Q: What are the two sequences?

A: The target is a DUF493 domain-containing protein from the Bacteroidota/Chlorobiota group, possibly just one domain of it: MKLKGKIKSNGIGKQAKDFNKEQVNYPITFNFKAMMDAHIDDDENKQSLAEAFNKFDIKHSYTDKKISSKGTYVSFTYKITIVSKQIMNEFYAHLKTVNGLKFAL

The starting binder is an antibody Fv, with heavy (HC) and light (LC) variable domains: VH: EVQLVESGGGLVQPGGSLRLSCAASGFNFSLSLIHWVRQSPGKGLEWVARIILFMGDTRYADSVKGRFTISADTSKNTAYLQMNSLRAEDTAIYYCSRAFIPSGGASDYWGQGTLVTVSS VL: DIQMTQSPILLSASVGDRVTITCRASQDIYDELAWYQQRTNGSPRLLIYSASKLYSGVPSRFSGSRSGTDFTLTISSLQPEDEADYYCQQYDMFTFTFGAGTKVEIK

Predicted structure:
Amino acid sequence: MKLKGKIKSNGIGKQAKDFNKEQVNYPITFNFKAMMDAHIDDDENKQSLAEAFNKFDIKHSYTDKKISSKGTYVSFTYKITIVSKQIMNEFYAHLKTVNGLKFAL
Amino acid sequence: EVQLVESGGGLVQPGGSLRLSCAASGFNFSLSLIHWVRQSPGKGLEWVARIILFMGDTRYADSVKGRFTISADTSKNTAYLQMNSLRAEDTAIYYCSRAFIPSGGASDYWGQGTLVTVSS
Amino acid sequence: DIQMTQSPILLSASVGDRVTITCRASQDIYDELAWYQQRTNGSPRLLIYSASKLYSGVPSRFSGSRSGTDFTLTISSLQPEDEADYYCQQYDMFTFTFGAGTKVEIK
């Protein structure tokens, strides 16, 4: 439905324009957090992530590691730069194929 | 233009079921994270559930585990919240929201909400 | 589980005042905190993410800061349209916890 000046009745009718638009300006640099299988060696997990970043020419630097309280997962945090919406979409679509990755953001 | 529109709310008796829908447009739904968040009358926001569509991972608040199921149909760009065994304390406005991925989980777009009333 | 203790519950201030709202996390959450505004009869709206980053389109009078597990939302010069409820939210990848909220009233 196109906006006719206002979104209907009990929605966000005022100032919706700025907050309803896609708000990502590329290039964007942010913290990417990947929850990896802790039974895989750290270097192997980091290599799997690096290969995913390099496949899309994503500039990245490792910043932090955390182990889950039960020790079954390890979180790796990278500062990454994604240069376009196309690369963002392709990278995130690729993530389910990364060995050892349980989920990420 | 990013939009999220909730529907399926209504009046239901305790023990009943409802399915809420969250119709999404203006972004790549299959590569998104969707939350359900509720707000009881005169009270604050309470997170209910989320689904990471590009990984298939789901999580639930303890208050709804075993009773609610979050799901999605990417061919319809729609997320769902199946609510079973409803209780009076489930009465709330239910919002769906989309995570702003660069934030790691904060919600940048919210729907208008749909009211669920659980009453005899 | 991570608890978010938000204060004050109610804040009454005049147009032009500097307003400060705080949230304390029960454990280290790094920068994984957001601030939302909810006007009467409205949906929540994102103001601040990653503790201190201003979301696009949000007025620059809003700012966020972190000191350890203490997080602050500041409105540098309160405007009439800022009358609303404000919520902090921690967000790790497993659970998402809101503070109880702060009602900001114009007196």

Q: Where does it sit?

A: In the starting model, HC loops cover helix residues Y92, L95 and K96 and strand residues F103 and L105, while LC loops reach K33, M35 and K66. Binder residues are marked HC or LC, unmarked ones are the target's, and numbering runs sequentially along each chain. All structures and binding effects here are computed, not measured.

Q: Do HC M to W at position 55 and LC E to W at position 32 weaken or strengthen predicted binding?

A: They weaken it. HC W55 keeps methionine's contacts with L95, K96, L101 and F103 and adds a hydrogen bond to the A104 backbone. LC W32 trades a salt bridge with K33 for packing on N31 and K33. The binder shifts, and neither mutation can be blamed individually.

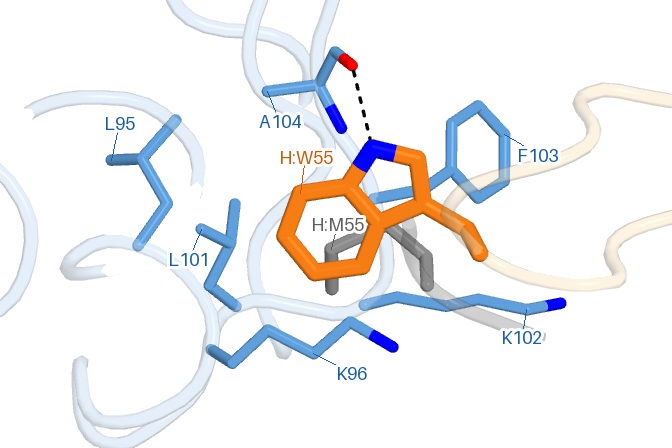
HC M to W at position 55 near L95, K96 and F103, with the old side chain gray, the new one orange and target residues blue. Dashes in these pictures mark polar contacts in a single prediction; the description keeps to bonds found in a majority of the models.

Q: Is HC M to D at position 55 a predicted downgrade from the current lead?

A: Yes, a large one, with no reliable placement of the binder. A short, charged aspartate probably cannot replace methionine against the greasy L95, L101 and F103.

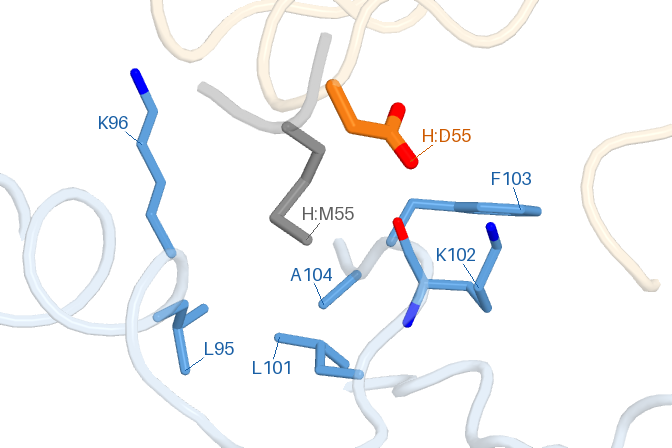
HC M to D at position 55, with L95, L101 and F103.

Q: How does predicted binding shift, if at all, with LC Y to L at position 30 and LC M to F at position 93?

A: It hardly shifts, so neither is kept. LC L30 loses tyrosine's contact with K66 and only grazes D64. LC F93 holds K33 and M35 but gives up F103, A104 and L105. The contacts don't explain why this costs so little.

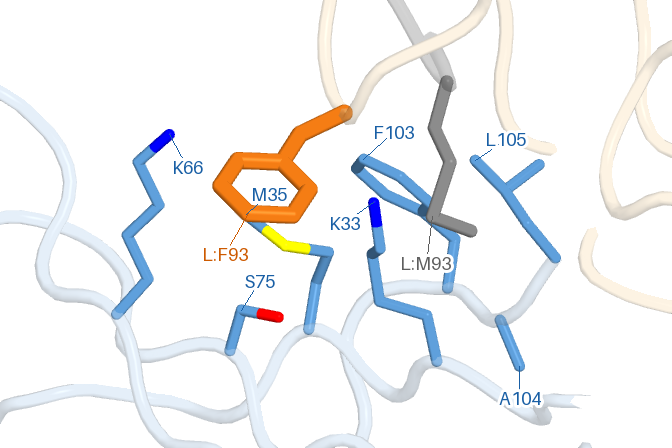
LC M to F at position 93, with K33, M35 and F103.

Q: Does HC F to Y at position 54 weaken or strengthen modelled binding?

A: It strengthens it, and this design becomes the current lead. The ring in CDR-H2 still lies against Y92 and L95, and the residue now hydrogen-bonds to the A104 backbone. The added hydroxyl likely supplies a polar anchor without sacrificing packing.

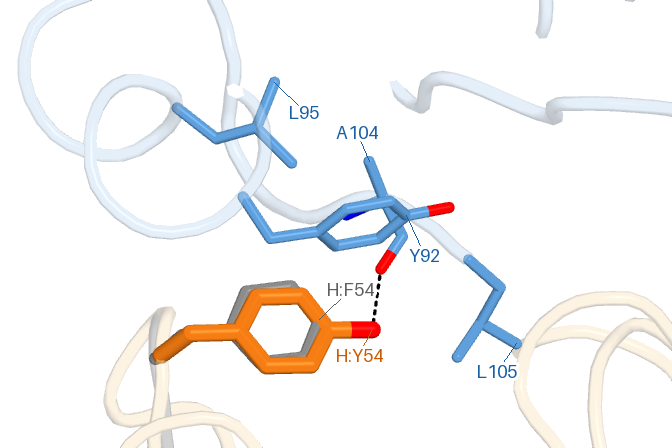
HC F to Y at position 54, with Y92, L95 and A104.

Q: Should HC G to R at position 104 be considered a predicted downgrade?

A: Yes, a steep one. The CDR-H3 glycine only brushes L105. Arginine contacts N31, K33 and L105 and bonds to the N31 backbone, but puts positive charge beside K33, while HC M55 loses L95 and K96. Bulk and repulsion may outweigh the new contacts.

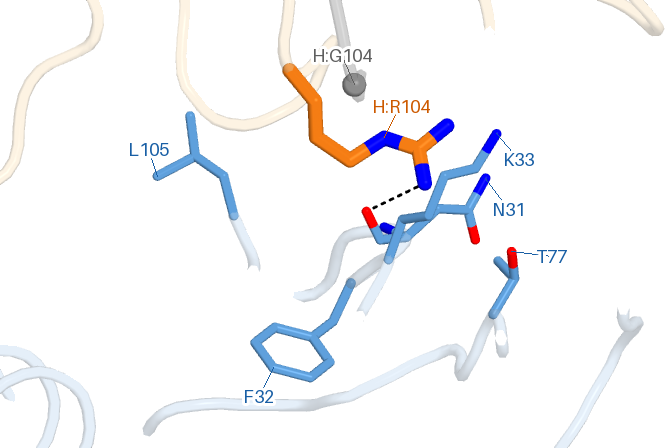
HC G to R at position 104, with N31, K33 and L105.

Q: Which way does expected binding move with HC F to Y at position 27 and HC Y to D at position 54?

A: Sharply downward. HC position 27 makes no lasting contact either way. HC D54 gains a salt bridge with K96 but abandons Y92, L95 and the A104 bond. That exchange is the likelier cause, though the pair isn't separated.

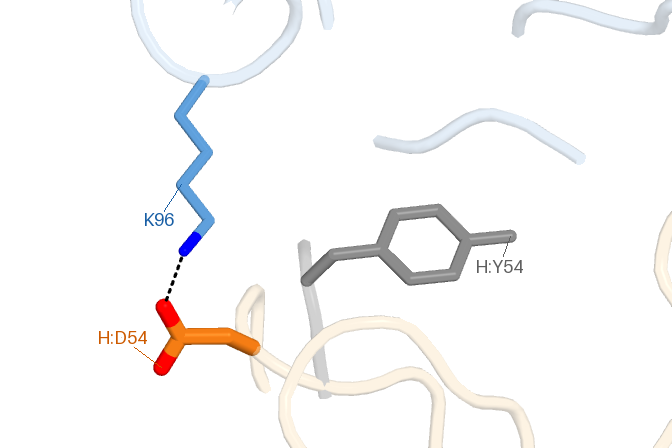
HC Y to D at position 54, with K96.

Q: Does HC Y to R at position 54 weaken or strengthen predicted binding?

A: It weakens it greatly. Arginine retains Y92 and the A104 backbone bond but loses L95. The bond evidently isn't enough, and a flexible, charged chain may suit this nonpolar patch poorly.

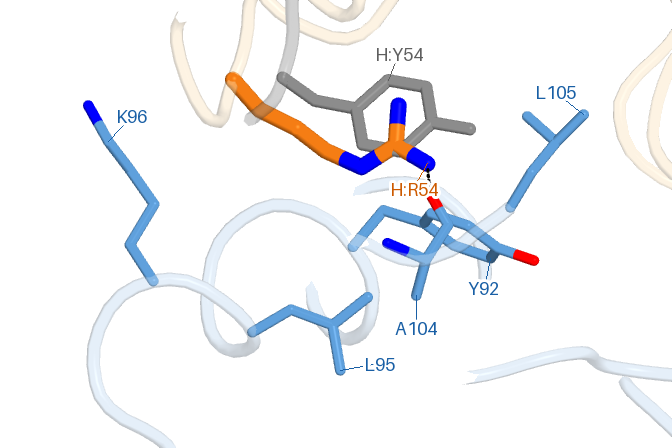
HC Y to R at position 54, with Y92, L95 and A104.

Q: Is the design with HC Y to I at position 54 and HC P to L at position 102 a modelled downgrade?

A: Yes. HC L102 touches I28 and F30 just as proline does, while HC I54 keeps only Y92. Shorter reach at HC position 54 may matter, but so may losing proline's stiffening of CDR-H3.

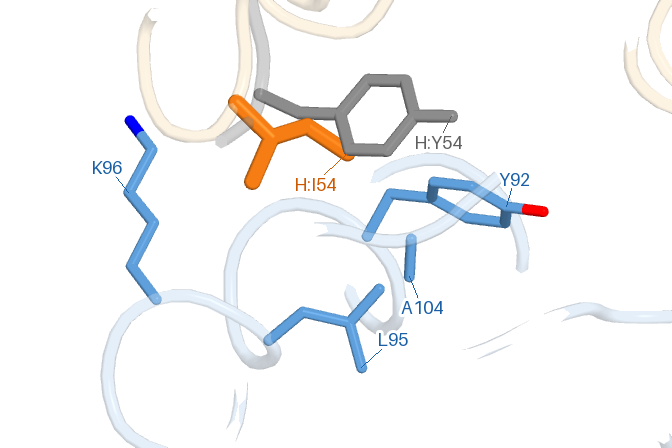
HC Y to I at position 54, with Y92, L95 and A104.

Q: How does predicted binding respond to HC F to G at position 27 and LC S to G at position 56?

A: It drops. HC F27 has no stable target contact to lose, and LC S56 gives up only a faint touch on Q23. Yet HC M55 slips off L95 and L101. The effect may be indirect, since glycines can loosen loops.

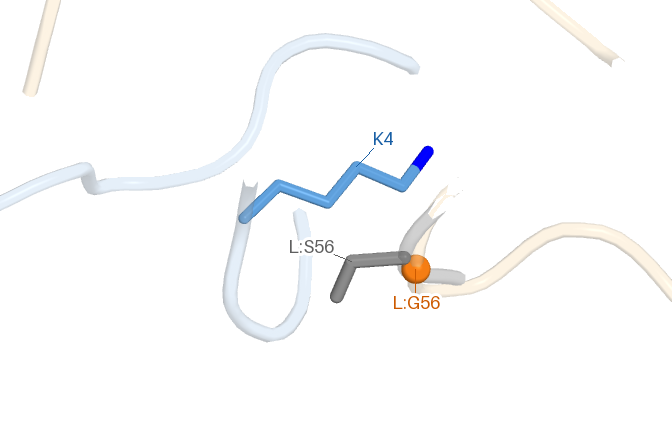
LC S to G at position 56, with K4.

Q: Does HC F to L at position 100 weaken or strengthen computed binding?

A: It weakens it considerably. Phenylalanine merely skims V24, and leucine holds nothing steadily. However, neighbouring HC I101 loses Y92 and HC M55 loses L95, suggesting that the ring supports the shape of CDR-H3.

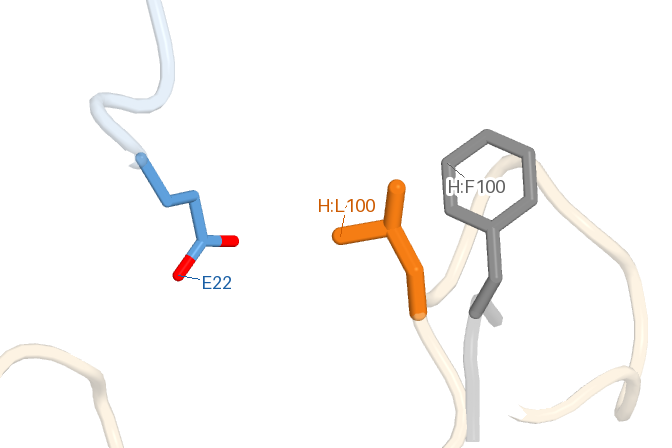
HC F to L at position 100, with E22.

Q: Would HC G to L at position 104 with LC M to V at position 93 be a predicted downgrade?

A: Yes, a major one. HC L104 swaps a slight touch on L105 for one on F30. LC V93 keeps K33, M35 and L105 but misses F103, and HC I101 leaves Y92. Crowding by leucine and valine's shorter reach could both contribute.

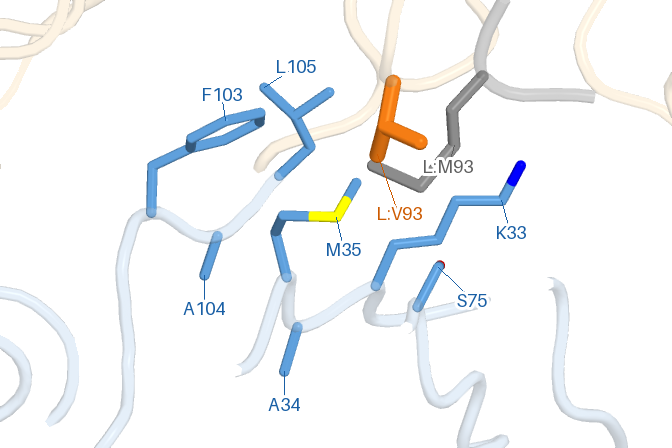
LC M to V at position 93, with K33, M35 and F103.

Q: How does predicted binding shift with HC R to W at position 50 and LC E to W at position 32?

A: It shifts upward, and both mutations join HC Y54 in the current lead. HC W50 rests against F103, which arginine hardly reaches. LC W32 gives up the K33 salt bridge but spreads over N31, K33 and T77. HC I101 also gains L105, and the HC G104 backbone bonds to K33. Broad rings plausibly cover these strands better, though the credit is joint, and LC W32 also features in the earlier loss with HC W55.

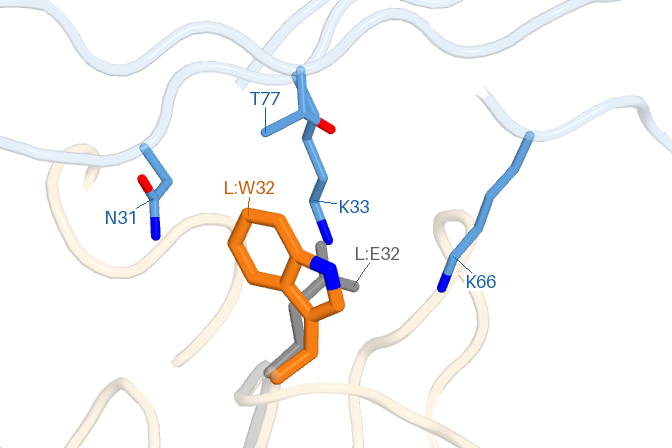
LC E to W at position 32, with N31, K33 and T77.

Q: Does HC Y to Q at position 54 weaken or strengthen expected binding?

A: It weakens it. Glutamine bonds to the Y92 backbone but loses tyrosine's packing and its A104 bond, and the HC G104 bond to K33 goes too. A polar amide seems a poor substitute for the ring.

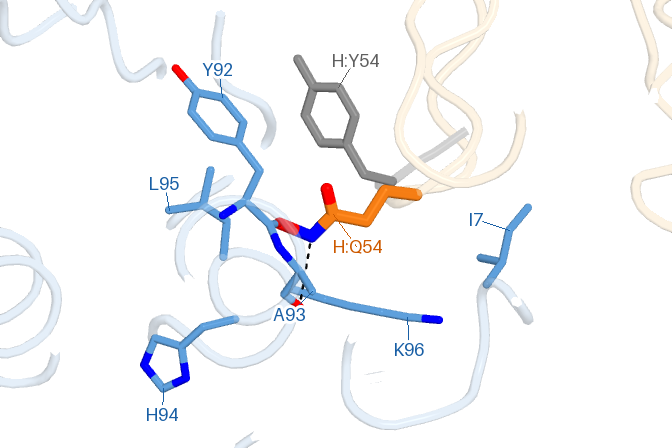
HC Y to Q at position 54, with Y92 and L95.

Q: Are HC N to D at position 28 and HC G to R at position 104 a predicted downgrade?

A: Yes, a severe one, leaving no trustworthy model of the complex. HC N28 has no persistent target contact, whereas HC G104 bonds to K33, so suspicion falls on the arginine.

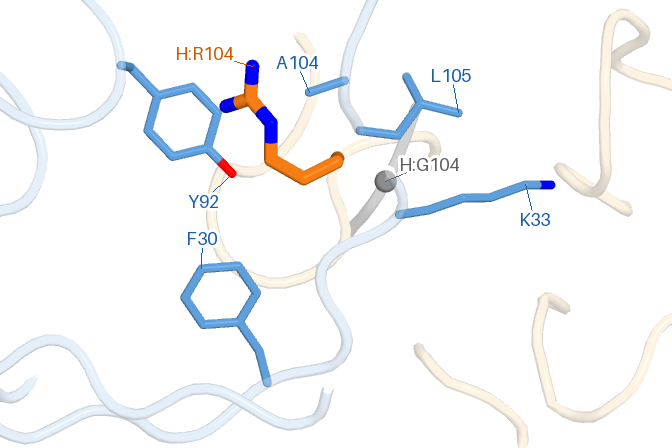
HC G to R at position 104, with F30, K33 and L105.

Q: What happens to predicted binding with HC G to R at position 104 alone on the current lead?

A: It falls steeply, again without a dependable binding arrangement, so arginine suffices for the loss. Glycine probably lets the backbone approach K33, leaving little room for a large side chain.

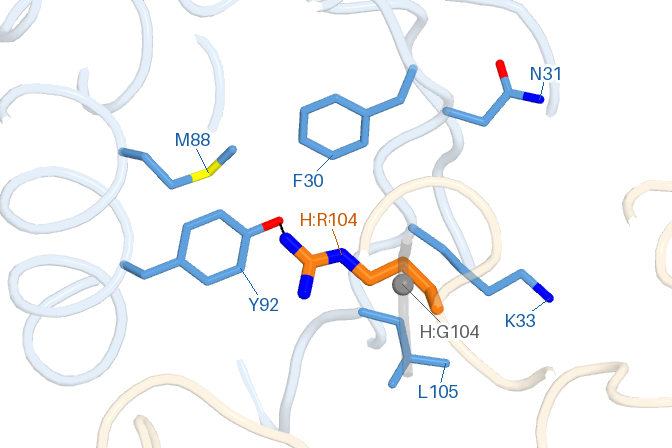
HC G to R at position 104, with N31, K33 and L105.

Q: Does HC Y to M at position 54 weaken or strengthen modelled binding?

A: It weakens it. Methionine keeps L95 but loses Y92 and the A104 bond. Being hydrophobic appears insufficient without tyrosine's flat ring and hydroxyl.

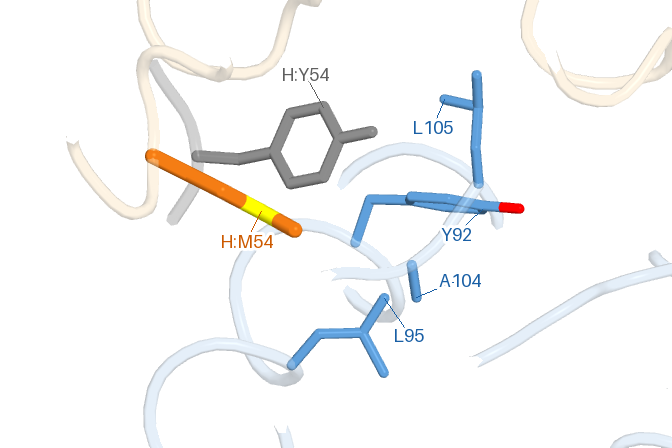
HC Y to M at position 54, with Y92, L95 and A104.

Q: Do HC M to A at position 55 and HC G to R at position 104 make a predicted downgrade?

A: Yes, a large one. HC A55 loses methionine's packing and just grazes K102 and F103. HC R104 loses the K33 bond, and HC Y54 comes off Y92 and L95. Arginine alone is already very costly, so alanine's share is unclear.

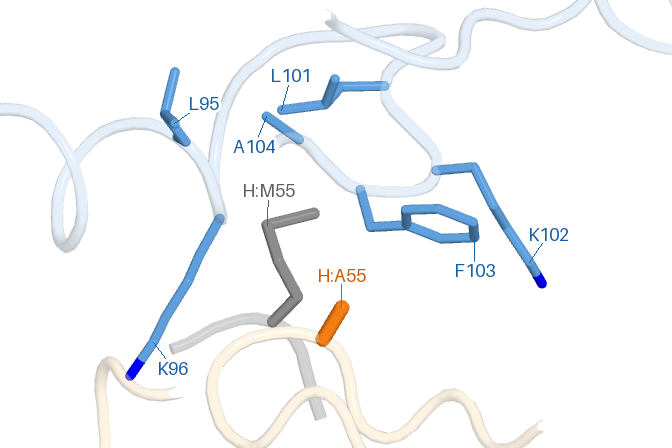
HC M to A at position 55, with L95, K102 and F103.

Q: Which design is best overall?

A: The one combining HC R to W at position 50, HC F to Y at position 54 and LC E to W at position 32. It is predicted to bind better than the start, with a confidently modelled interface: VH: EVQLVESGGGLVQPGGSLRLSCAASGFNFSLSLIHWVRQSPGKGLEWVAWIILYMGDTRYADSVKGRFTISADTSKNTAYLQMNSLRAEDTAIYYCSRAFIPSGGASDYWGQGTLVTVSS VL: DIQMTQSPILLSASVGDRVTITCRASQDIYDWLAWYQQRTNGSPRLLIYSASKLYSGVPSRFSGSRSGTDFTLTISSLQPEDEADYYCQQYDMFTFTFGAGTKVEIK

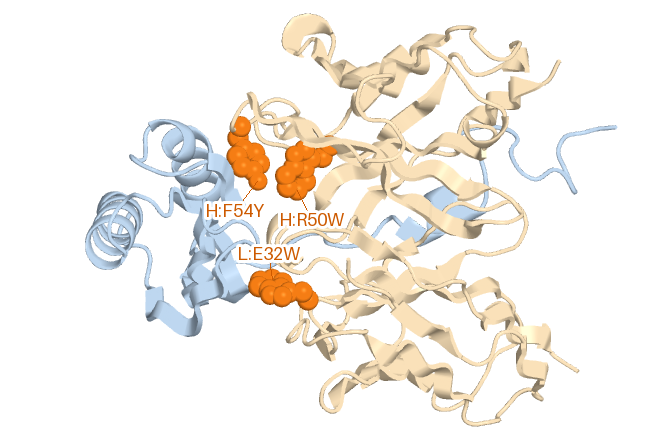
The whole final complex, with the target pale blue, the binder pale orange and the changed side chains as orange spheres.

Q: What does this target want from a binder?

A: The predictions favor nonpolar coverage anchored by backbone hydrogen bonds. At HC position 54 they prefer tyrosine, spanning Y92 and L95 while bonding to A104, and at HC position 55 methionine, lying across L95, K96, L101 and F103. As a pair, they favor HC W50 on F103 and LC W32 on N31, K33 and T77. In CDR-H3, they favor keeping HC G104 close to K33 and retaining the ring of HC F100. They disfavor charge at HC positions 54 and 55, nonaromatic replacements for HC Y54, and bulk at HC position 104, especially arginine.